Engineer: The target is a DUF1330 domain-containing protein from Alphaproteobacteria: MAKGYMVVHLNVTDPEQFERYREKVPATIAKYGGRYLVRGGAMETMEGDELPPRTVMLEFDSVEQAKAWYTSPEYQEIIGLRLGASTGQAQIVEGID

The starting antibody Fv is: VH: EVQLQQSGAELVRPGALVKLSCKASGFDIKYYEIHWVKQRPEQGLELIGWINPNKGKLIYDPKFQDKASITADTSSNTAYLQLSSLTSEDTAVYYCARGIVSVINYWGQGTTLTVSS VL: DIKMTQSPSSMSASLGESVTITCKASRDIRNYLSWYQQKPWKSPKTLIYYTKFLMDGVPSRFSGSGSGQDYSLTISSLESDDTATYYCLQGYDSTYTFGSGTKLELK

The predicted pose of the binder on its target:
Amino acid sequence: MAKGYMVVHLNVTDPEQFERYREKVPATIAKYGGRYLVRGGAMETMEGDELPPRTVMLEFDSVEQAKAWYTSPEYQEIIGLRLGASTGQAQIVEGID
Amino acid sequence: EVQLQQSGAELVRPGALVKLSCKASGFDIKYYEIHWVKQRPEQGLELIGWINPNKGKLIYDPKFQDKASITADTSSNTAYLQLSSLTSEDTAVYYCARGIVSVINYWGQGTTLTVSS
Amino acid sequence: DIKMTQSPSSMSASLGESVTITCKASRDIRNYLSWYQQKPWKSPKTLIYYTKFLMDGVPSRFSGSGSGQDYSLTISSLESDDTATYYCLQGYDSTYTFGSGTKLELK
């Protein structure tokens, strides 16, 4: 079964509030079997316009599991902290496995 | 702790206008969907509509588009449902609820509206 | 608008039995379906989200399944506390449509 990936590019606009989100979100990911592949690592733009400067990549056992995490009560309880402290884009992508 | 506290029961006459309130605590309504759901006596649940202030999104079920007006005051963390031109068909319990991404996960206690001459 | 056809409208069953309630959508809703339980005089309670994932505190005898247009809620090993009306809700499009409900009574 192909893995599911959550790919996020963010511009943090309120670092203090975003830190409160960062402290809470790992437990929600772990509950749904997710793991971090990238969590705010250094970025270099190779082509095109710069993306928002913070990248997060999560891996789940499937797209279904990634969507279950995103829509979960646990994650939705804290998503407002991220939405109020950042702008950007997020998508779930099917892997090749 | 997430809570949705709804305003008290209303007894009104046909043709009147009423405004029901739903005060949220434990979360900021600006970043969530606040849904309004109607339930007539011994009948099923009907979505009236919902508002998401952050996305600037306000949706009504077509059945309620000329009946209902949904607003939110983010400074008081309160959502409102206004119902106009009331008839006996508007007698129901009205729920507010927090929804996000295809699911409703917290419900208010309901407000009973009775329209009687 | 997406129509949700829920069946049956009512049913009776005995303690310990298994029952299945179905919802059919008028088009593919991509598994964006949730299930709710409502007891008399109470607000609804969310049981299942995204077709099959249980809310915290919901007993494992509740299960959801389906895809595309066809979805079901199964309650195994019925208990007296399960007497309630059950609703599905599609959340695929912005209008969010409830099924008509299934009243479950124990014999």
């Amino acid at each position: 079964m192909a893995k599911g990936y959550m790919v996020v590019h963010l511009n943090v606009t309120d670092p203090e509030q975003f830190e409160r989100y960062r402290e809470k979100v790992p437990a929600t990911i772990a509950k749904y079997g997710g793991r971090y592949l990238v969590r705010g690592g250094a970025m270099e733009t190779m082509e095109g316009d710069e993306l928002p400067p913070r990248t997060v990549m999560l891996e789940f056992d499937s797209v279904e599991q990634a969507k279950a995490w995103y829509t979960s009560p646990e994650y939705q309880e804290i998503i407002g902290l991220r939405l109020g402290a950042s702008t950007g884009q997020a998508q779930i992508v099917e892997g090749i496995d | 702790e997430v809570q949705l506290q709804q305003s008290g029961a209303e007894l009104v006459r046909p043709g009147a206008l009423v405004k029901l309130s739903c005060k949220a605590s434990g979360f900021d309504i600006k970043y969530y969907e606040i849904h309004w759901v109607k339930q007539r006596p011994e009948q099923g649940l009907e979505l009236i509509g919902w508002i998401n202030p952050n996305k600037g999104k306000l949706i009504y079920d077509p059945k309620f588009q000329d009946k209902a007006s949904i607003t939110a005051d983010t400074s008081s963390n309160t959502a409102y449902l206004q119902l106009s031109s009331l008839t006996s068909e508007d007698t129901a319990v009205y729920y507010c609820a927090r929804g996000i991404v295809s699911v409703i996960n917290y419900w208010g206690q309901g407000t009973t509206l009775t329209v009687s001459s | 608008d997406i129509k949700m056809t829920q069946s049956p409208s009512s049913m009776s069953a005995s303690l310990g039995e298994s029952v299945t309630i179905t919802c059919k959508a008028s088009r593919d809703i991509r598994n964006y379906l949730s299930w709710y339980q409502q007891k008399p005089w109470k607000s609804p309670k969310t049981l299942i989200y995204y077709t099959k994932f249980l809310m915290d505190g919901v007993p494992s005898r509740f299960s959801g399944s389906g895809s595309g247009q066809d979805y079901s809620l199964t309650i195994s090993s019925l208990e007296s506390d399960d007497t309630a009306t059950y609703y599905c809700l599609q959340g695929y499009d912005s209008t969010y449509t409830f099924g008509s409900g299934t009243k479950l009574e124990l014999k």

Where is the site?

Analyst: Mainly on the target's helices, from Val63 to Gly84, with nearby Lys31, Tyr32 and the strand residue Glu94. H: and L: mark the antibody's heavy and light chains, each numbered sequentially; unprefixed residues are the target's. Every structure and effect here is computed, and none is measured.

Engineer: We begin with H:Ile100 to Val in CDR-H3 and L:Tyr50 to Phe in CDR-L2. The start has no reliable pose, so their contacts are unknown. Would the predicted complex be more or less stable?

Analyst: More stable, and this becomes the reference, the best design so far. H:Val100 rests against Gln76, and L:Phe50 against Glu64, Lys67 and Ala68. Both are slightly smaller and may fit better, though either could be responsible.

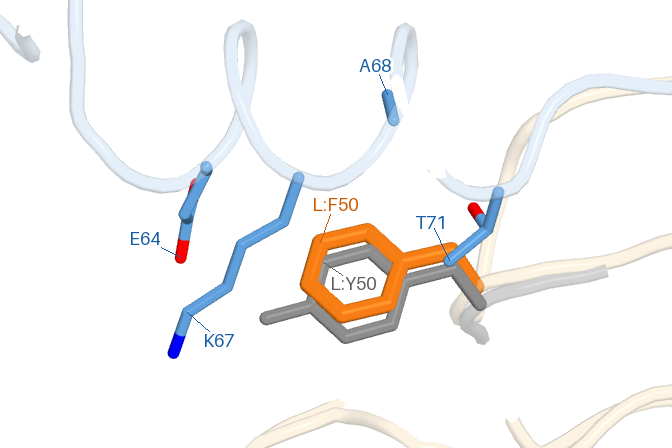
L:Tyr50 to Phe near Glu64, Lys67 and Ala68, with the old side chain gray, the new one orange and target residues blue. Only one of the repeated predictions is pictured each time, with dashes for its possible hydrogen bonds; the description keeps to bonds found in a majority of the models.

Engineer: Next come H:Asn105 to Phe, L:Tyr32 to Asp and L:Phe53 to Leu. H:Asn105 has no steady contact, L:Tyr32 touches Lys67, and L:Phe53 covers Tyr32, Gln65 and Ala68. Do they improve predicted binding, or are they a liability?

Analyst: Neither; the reference stays. H:Phe105 reaches Thr71 and Pro73, while L:Asp32 loses Lys67 and L:Leu53 only grazes Tyr32 and Ala68. Gains and losses may cancel.

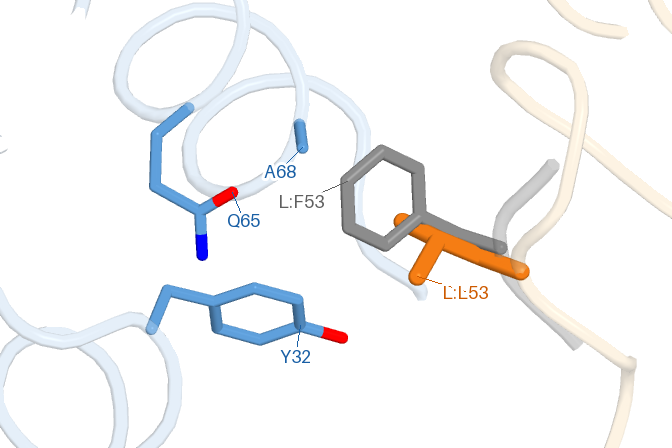
L:Phe53 to Leu near Tyr32, Gln65 and Ala68.

Engineer: Say whether H:Val101 to Leu with L:Phe50 to Tyr raises predicted binding. The valine touches Tyr70 and Thr71; the phenylalanine, Glu64, Lys67 and Ala68.

Analyst: It does, and both carry forward. H:Leu101 spans Lys67 and Tyr70, while L:Tyr50 keeps Lys67 and Ala68. Leucine's longer reach toward the lysine's hydrocarbon stem may help, but it isn't isolated.

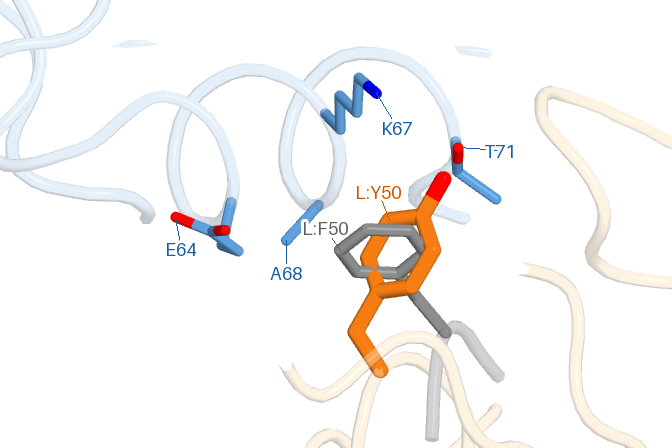
L:Phe50 to Tyr near Glu64, Lys67 and Ala68.

Engineer: H:Leu101 lies against Lys67 and Tyr70, L:Tyr32 touches Glu64 and hydrogen-bonds to Lys67, and L:Phe53 covers Tyr32, Gln65 and Ala68. Will the modelled target be bound less tightly after H:Leu101 to His, L:Tyr32 to Arg and L:Phe53 to Leu?

Analyst: Yes, far less tightly, with no dependable pose. Histidine may be too polar for that patch, and arginine may repel Lys67.

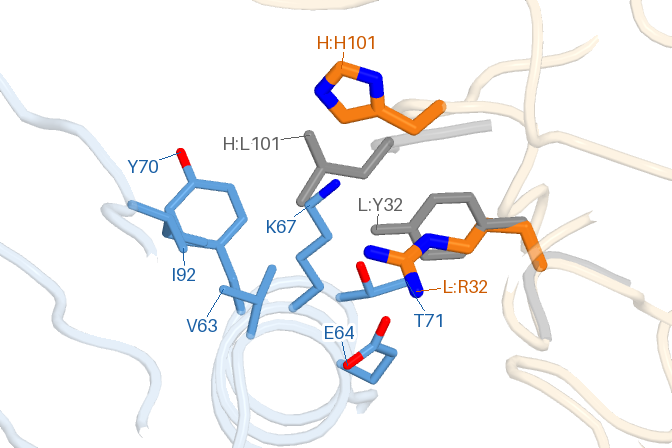
H:Leu101 to His and L:Tyr32 to Arg, laid onto the earlier pose near Glu64, Lys67 and Tyr70.

Engineer: Consider H:Tyr32 to Ala, L:Tyr49 to Trp and L:Asp56 to Val. H:Tyr32 hydrogen-bonds to Gln76, the framework residue L:Tyr49 touches Ala68 and Thr71, and L:Asp56 meets Pro73 near the like-charged Glu74. Is the predicted complex more or less stable?

Analyst: Much less stable, and no placement is reliable. Alanine cannot make that hydrogen bond and tryptophan may crowd the helix, perhaps outweighing any relief of repulsion.

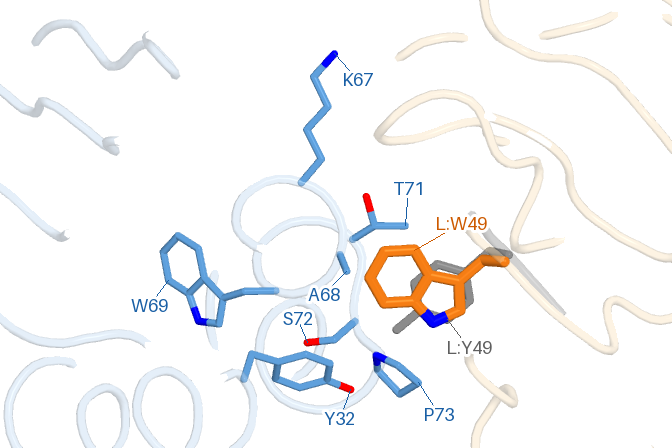
L:Tyr49 to Trp, laid onto the earlier pose near Tyr32, Ala68, Thr71 and Pro73.

Engineer: Do H:Pro53 to Leu, L:Tyr49 to Phe and L:Tyr50 to Phe help or hurt predicted binding? The CDR-H2 proline has no steady contact, L:Tyr49 touches Ala68 and Thr71, and L:Tyr50 touches Lys67 and Ala68.

Analyst: They help, giving a new reference. L:Phe49 nestles among Tyr32, Ala68, Ser72 and Pro73, L:Phe50 adds Glu64, and H:Leu53 stays off the target. Rings without hydroxyls may be easier to bury here, though the three effects are inseparable.

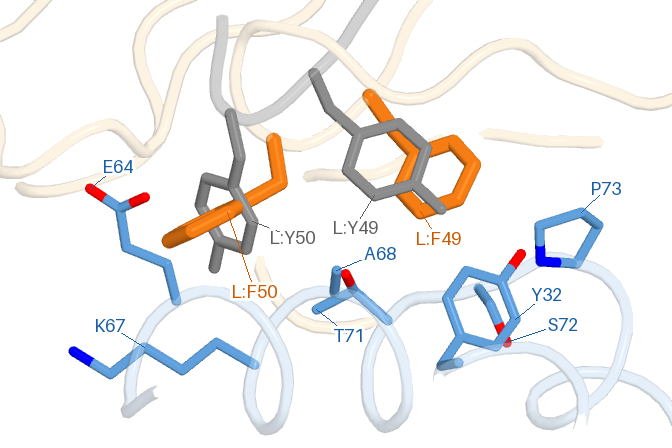
L:Tyr49 to Phe and L:Tyr50 to Phe near Tyr32, Glu64, Lys67, Ala68 and Pro73.

Engineer: Starting from those ring contacts, say whether L:Phe49 to Lys with L:Phe50 to Tyr raises predicted binding.

Analyst: It doesn't; it lowers it sharply and leaves the pose uncertain. An earlier reference tolerates L:Tyr50, so the likelier cause is a charge entering the largely nonpolar patch around L:Phe49.

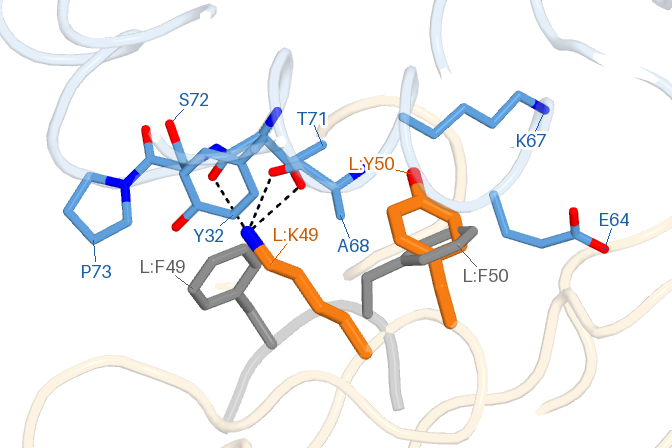
L:Phe49 to Lys and L:Phe50 to Tyr near Tyr32, Lys67, Ala68 and Pro73.

Engineer: H:Asn105 brushes Pro73 and Gln76, and L:Phe53 still covers Tyr32, Gln65 and Ala68. Is the predicted grip looser after H:Asn105 to Val and L:Phe53 to Val?

Analyst: Yes, much looser. H:Val105 meets Pro73, but L:Val53 scarcely reaches Tyr32 and Ala68, and H:Val103 loses its backbone hydrogen bond to Gln76. Valine may be too short to replace the ring.

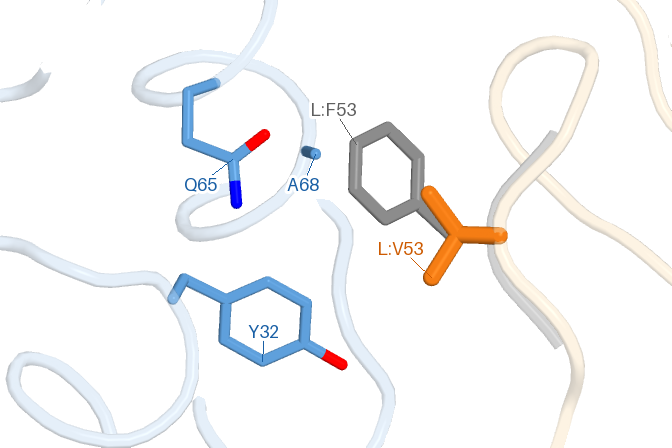
L:Phe53 to Val near Tyr32, Gln65 and Ala68.

Engineer: H:Tyr31, in CDR-H1, lies across Gly80, Leu83 and Gly84, and H:Arg98 hydrogen-bonds to Gln76. Would H:Tyr31 to Ile and H:Arg98 to Asn make the modelled complex more or less stable?

Analyst: Far less stable, without a trustworthy pose. Glycines leave a flat helix surface that probably suits a ring better than a branched chain, and asparagine may fall short of Gln76.

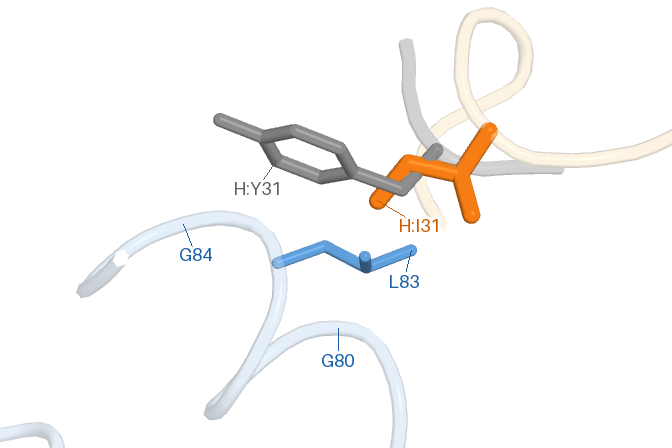
H:Tyr31 to Ile near Gly80, Leu83 and Gly84.

Engineer: Take H:Tyr31 to Thr, at that same patch, with H:Val100 to Ala, where valine touches Tyr70 and Gln76. Is that a predicted improvement or a liability?

Analyst: A large liability. H:Thr31 just skims Gly80, H:Ala100 keeps only Gln76, and H:Val103 loses Thr71 and its bond to Gln76. Both replacements probably fill too little space.

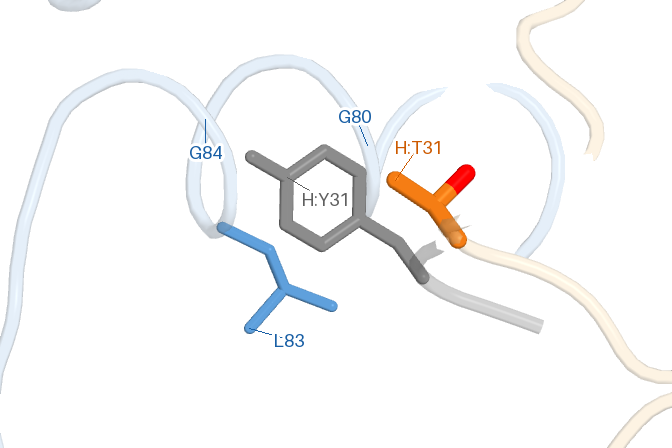
H:Tyr31 to Thr near Gly80, Leu83 and Gly84.

Engineer: Say whether H:Tyr31 to Val, H:Arg98 to Lys and L:Phe49 to Ser raise predicted binding. The old residues meet the glycine patch, Gln76, and the patch between Tyr32 and Pro73, respectively.

Analyst: They don't; it falls steeply. H:Lys98 preserves the Gln76 hydrogen bond, but H:Val31 only grazes Leu83, and L:Ser49 hardly reaches Ala68 and Thr71. Losing two rings is the likely cost.

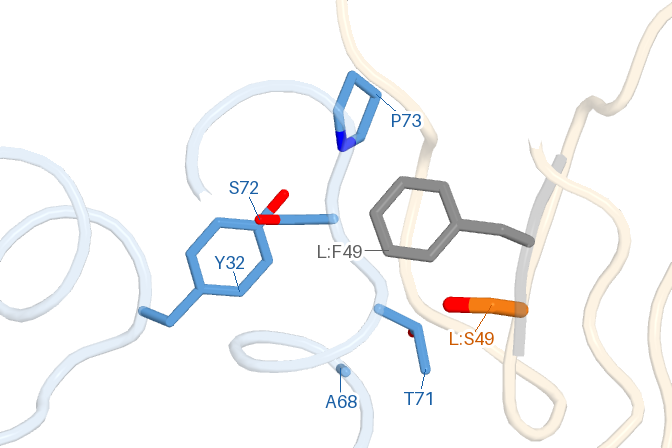
L:Phe49 to Ser near Tyr32, Ala68, Thr71 and Pro73.

Engineer: L:Phe49 and L:Met55 both touch Pro73. Will the target be held less tightly in the model after L:Phe49 to Leu and L:Met55 to Leu?

Analyst: Yes, far less, and the pose becomes unreliable. Both positions stay hydrophobic, so shape probably matters: leucine has neither a flat ring nor methionine's flexibility.

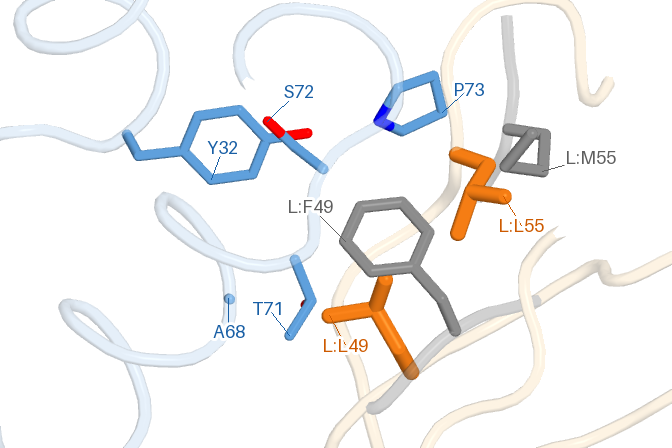
L:Phe49 to Leu and L:Met55 to Leu near Tyr32, Ala68 and Pro73.

Engineer: H:Ser102 has no steady contact, and L:Tyr32 packs against Lys67 and hydrogen-bonds to it. With H:Ser102 to Gly and L:Tyr32 to Ala, is the predicted complex more or less stable?

Analyst: More stable, so this is now the reference. Neither new residue holds a contact. H:Val100 gains Thr71 and H:Leu101 gains Lys67, while H:Tyr31 leaves the glycines. CDR-H3 may have more freedom to settle, but the contacts don't clearly explain the gain.

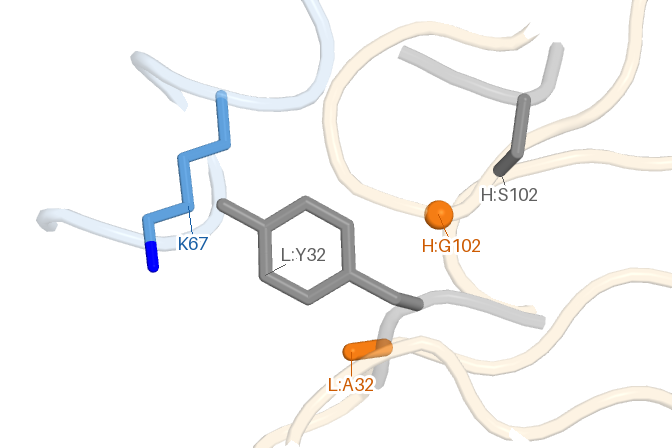
L:Tyr32 to Ala and H:Ser102 to Gly near Lys67.

Engineer: Are L:Asn31 to Asp and L:Phe53 to Tyr predicted to help or hurt? The CDR-L1 asparagine brushes Glu64, and the ring touches Tyr32 and Ala68.

Analyst: They help, and both join the reference. L:Tyr53 keeps that packing and adds a hydrogen bond to Gln65, a plausible contributor, while H:Tyr31 returns to the glycines. L:Asp31 sits against Glu64 despite their like charges, so its role is unclear.

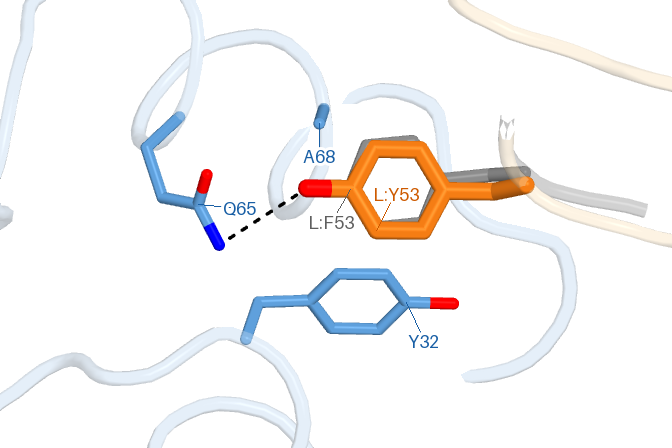
L:Phe53 to Tyr near Tyr32, Gln65 and Ala68.

Engineer: H:Tyr32 hydrogen-bonds to Gln76's backbone and touches Ile79; H:Tyr106 hydrogen-bonds to Glu77. Say whether H:Tyr32 to Trp with H:Tyr106 to Leu raises predicted binding.

Analyst: It doesn't; binding is about flat, and the reference stands. H:Trp32 bonds to Gln76 and covers Ile79 and Leu83, but H:Leu106 loses Glu77, as does H:Arg98. Wider packing may offset the lost polar contacts.

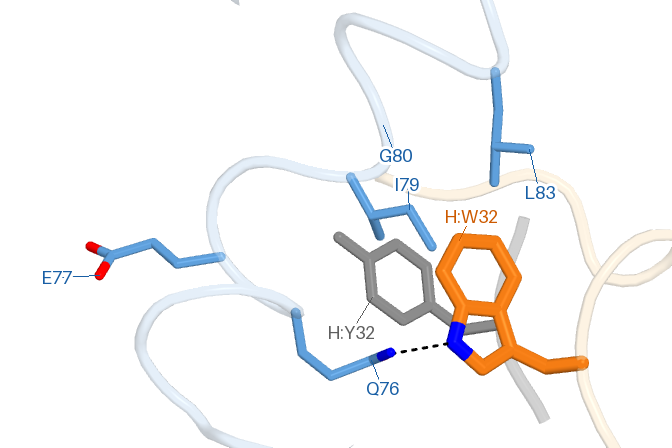
H:Tyr32 to Trp near Gln76, Ile79 and Leu83.

Engineer: H:Tyr31 covers Gly80, Leu83 and Gly84, and L:Tyr53 meets Tyr32, Gln65 and Ala68. Is predicted binding weaker after H:Tyr31 to Ser and L:Tyr53 to Glu?

Analyst: Yes, much weaker. H:Ser31 hardly touches Leu83, and L:Glu53 retains only Tyr32. These polar replacements probably leave both surfaces poorly covered.

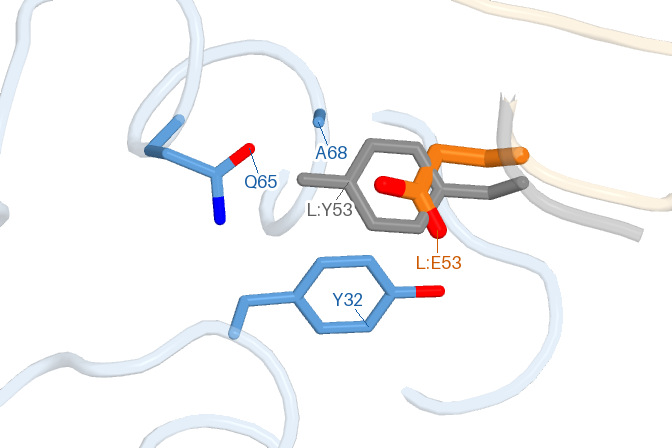
L:Tyr53 to Glu near Tyr32, Gln65 and Ala68.

Engineer: L:Arg30 forms salt bridges with Glu64 and Glu94, and L:Phe50 touches Glu64, Lys67 and Ala68. Would L:Arg30 to Gly and L:Phe50 to Tyr leave the modelled complex more or less stable?

Analyst: Far less stable. L:Gly30 only grazes Glu64, and L:Tyr50 loses it. Since tyrosine is tolerated there earlier, the missing salt bridges are the likelier cause.

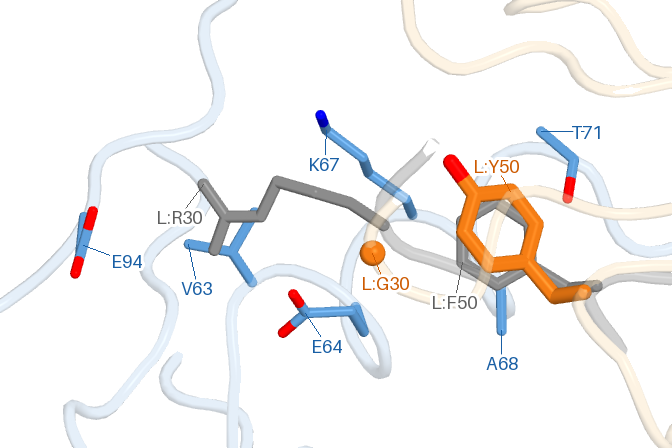
L:Phe50 to Tyr and L:Arg30 to Gly near Glu64, Lys67 and Glu94.

Engineer: Which design is best overall?

Analyst: The reference from the round that introduces L:Asp31 and L:Tyr53. It also carries the mutations to H:Leu53, H:Val100, H:Leu101, H:Gly102, L:Ala32, L:Phe49 and L:Phe50. It is predicted to bind far better than the start, with a confident interface: VH: EVQLQQSGAELVRPGALVKLSCKASGFDIKYYEIHWVKQRPEQGLELIGWINLNKGKLIYDPKFQDKASITADTSSNTAYLQLSSLTSEDTAVYYCARGVLGVINYWGQGTTLTVSS VL: DIKMTQSPSSMSASLGESVTITCKASRDIRDALSWYQQKPWKSPKTLIFFTKYLMDGVPSRFSGSGSGQDYSLTISSLESDDTATYYCLQGYDSTYTFGSGTKLELK

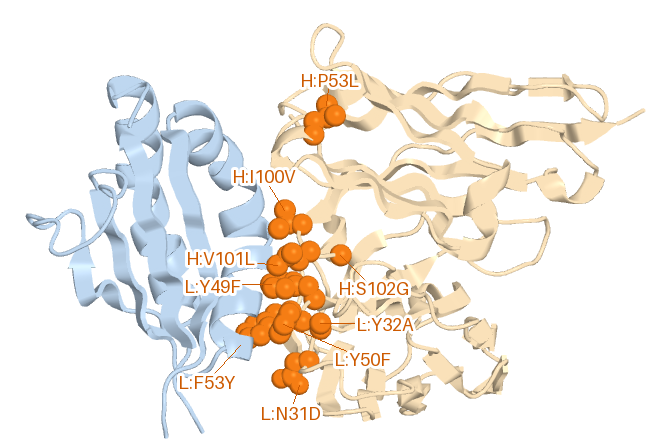
The final complex, with the target pale blue, the binder pale orange and side chains that differ from the start as orange spheres.

Engineer: What does this target want from a binder?

Analyst: The predictions favor aromatic rings along its helices: H:Tyr31 over Gly80, Leu83 and Gly84, tyrosine or perhaps tryptophan at H:32 by Gln76 and Ile79, L:Phe49 between Tyr32 and Pro73, L:Phe50 by Lys67 and Ala68, and L:Tyr53 bonding to Gln65. Aliphatic H:Val100, H:Leu101 and H:Val103 cover Tyr70 and Thr71, with L:Met55 on Pro73. Positive charges meet the acidic residues, L:Arg30 at Glu64 and Glu94, and H:Arg98 at Glu77 while also bonding to Gln76. Small residues suffice at L:32 and H:102.

The predictions disfavor small or branched residues at H:31, lysine, serine, leucine or tryptophan at L:49, valine or glutamate at L:53, and losing L:Arg30. Every round combines mutations, so each preference remains an inference.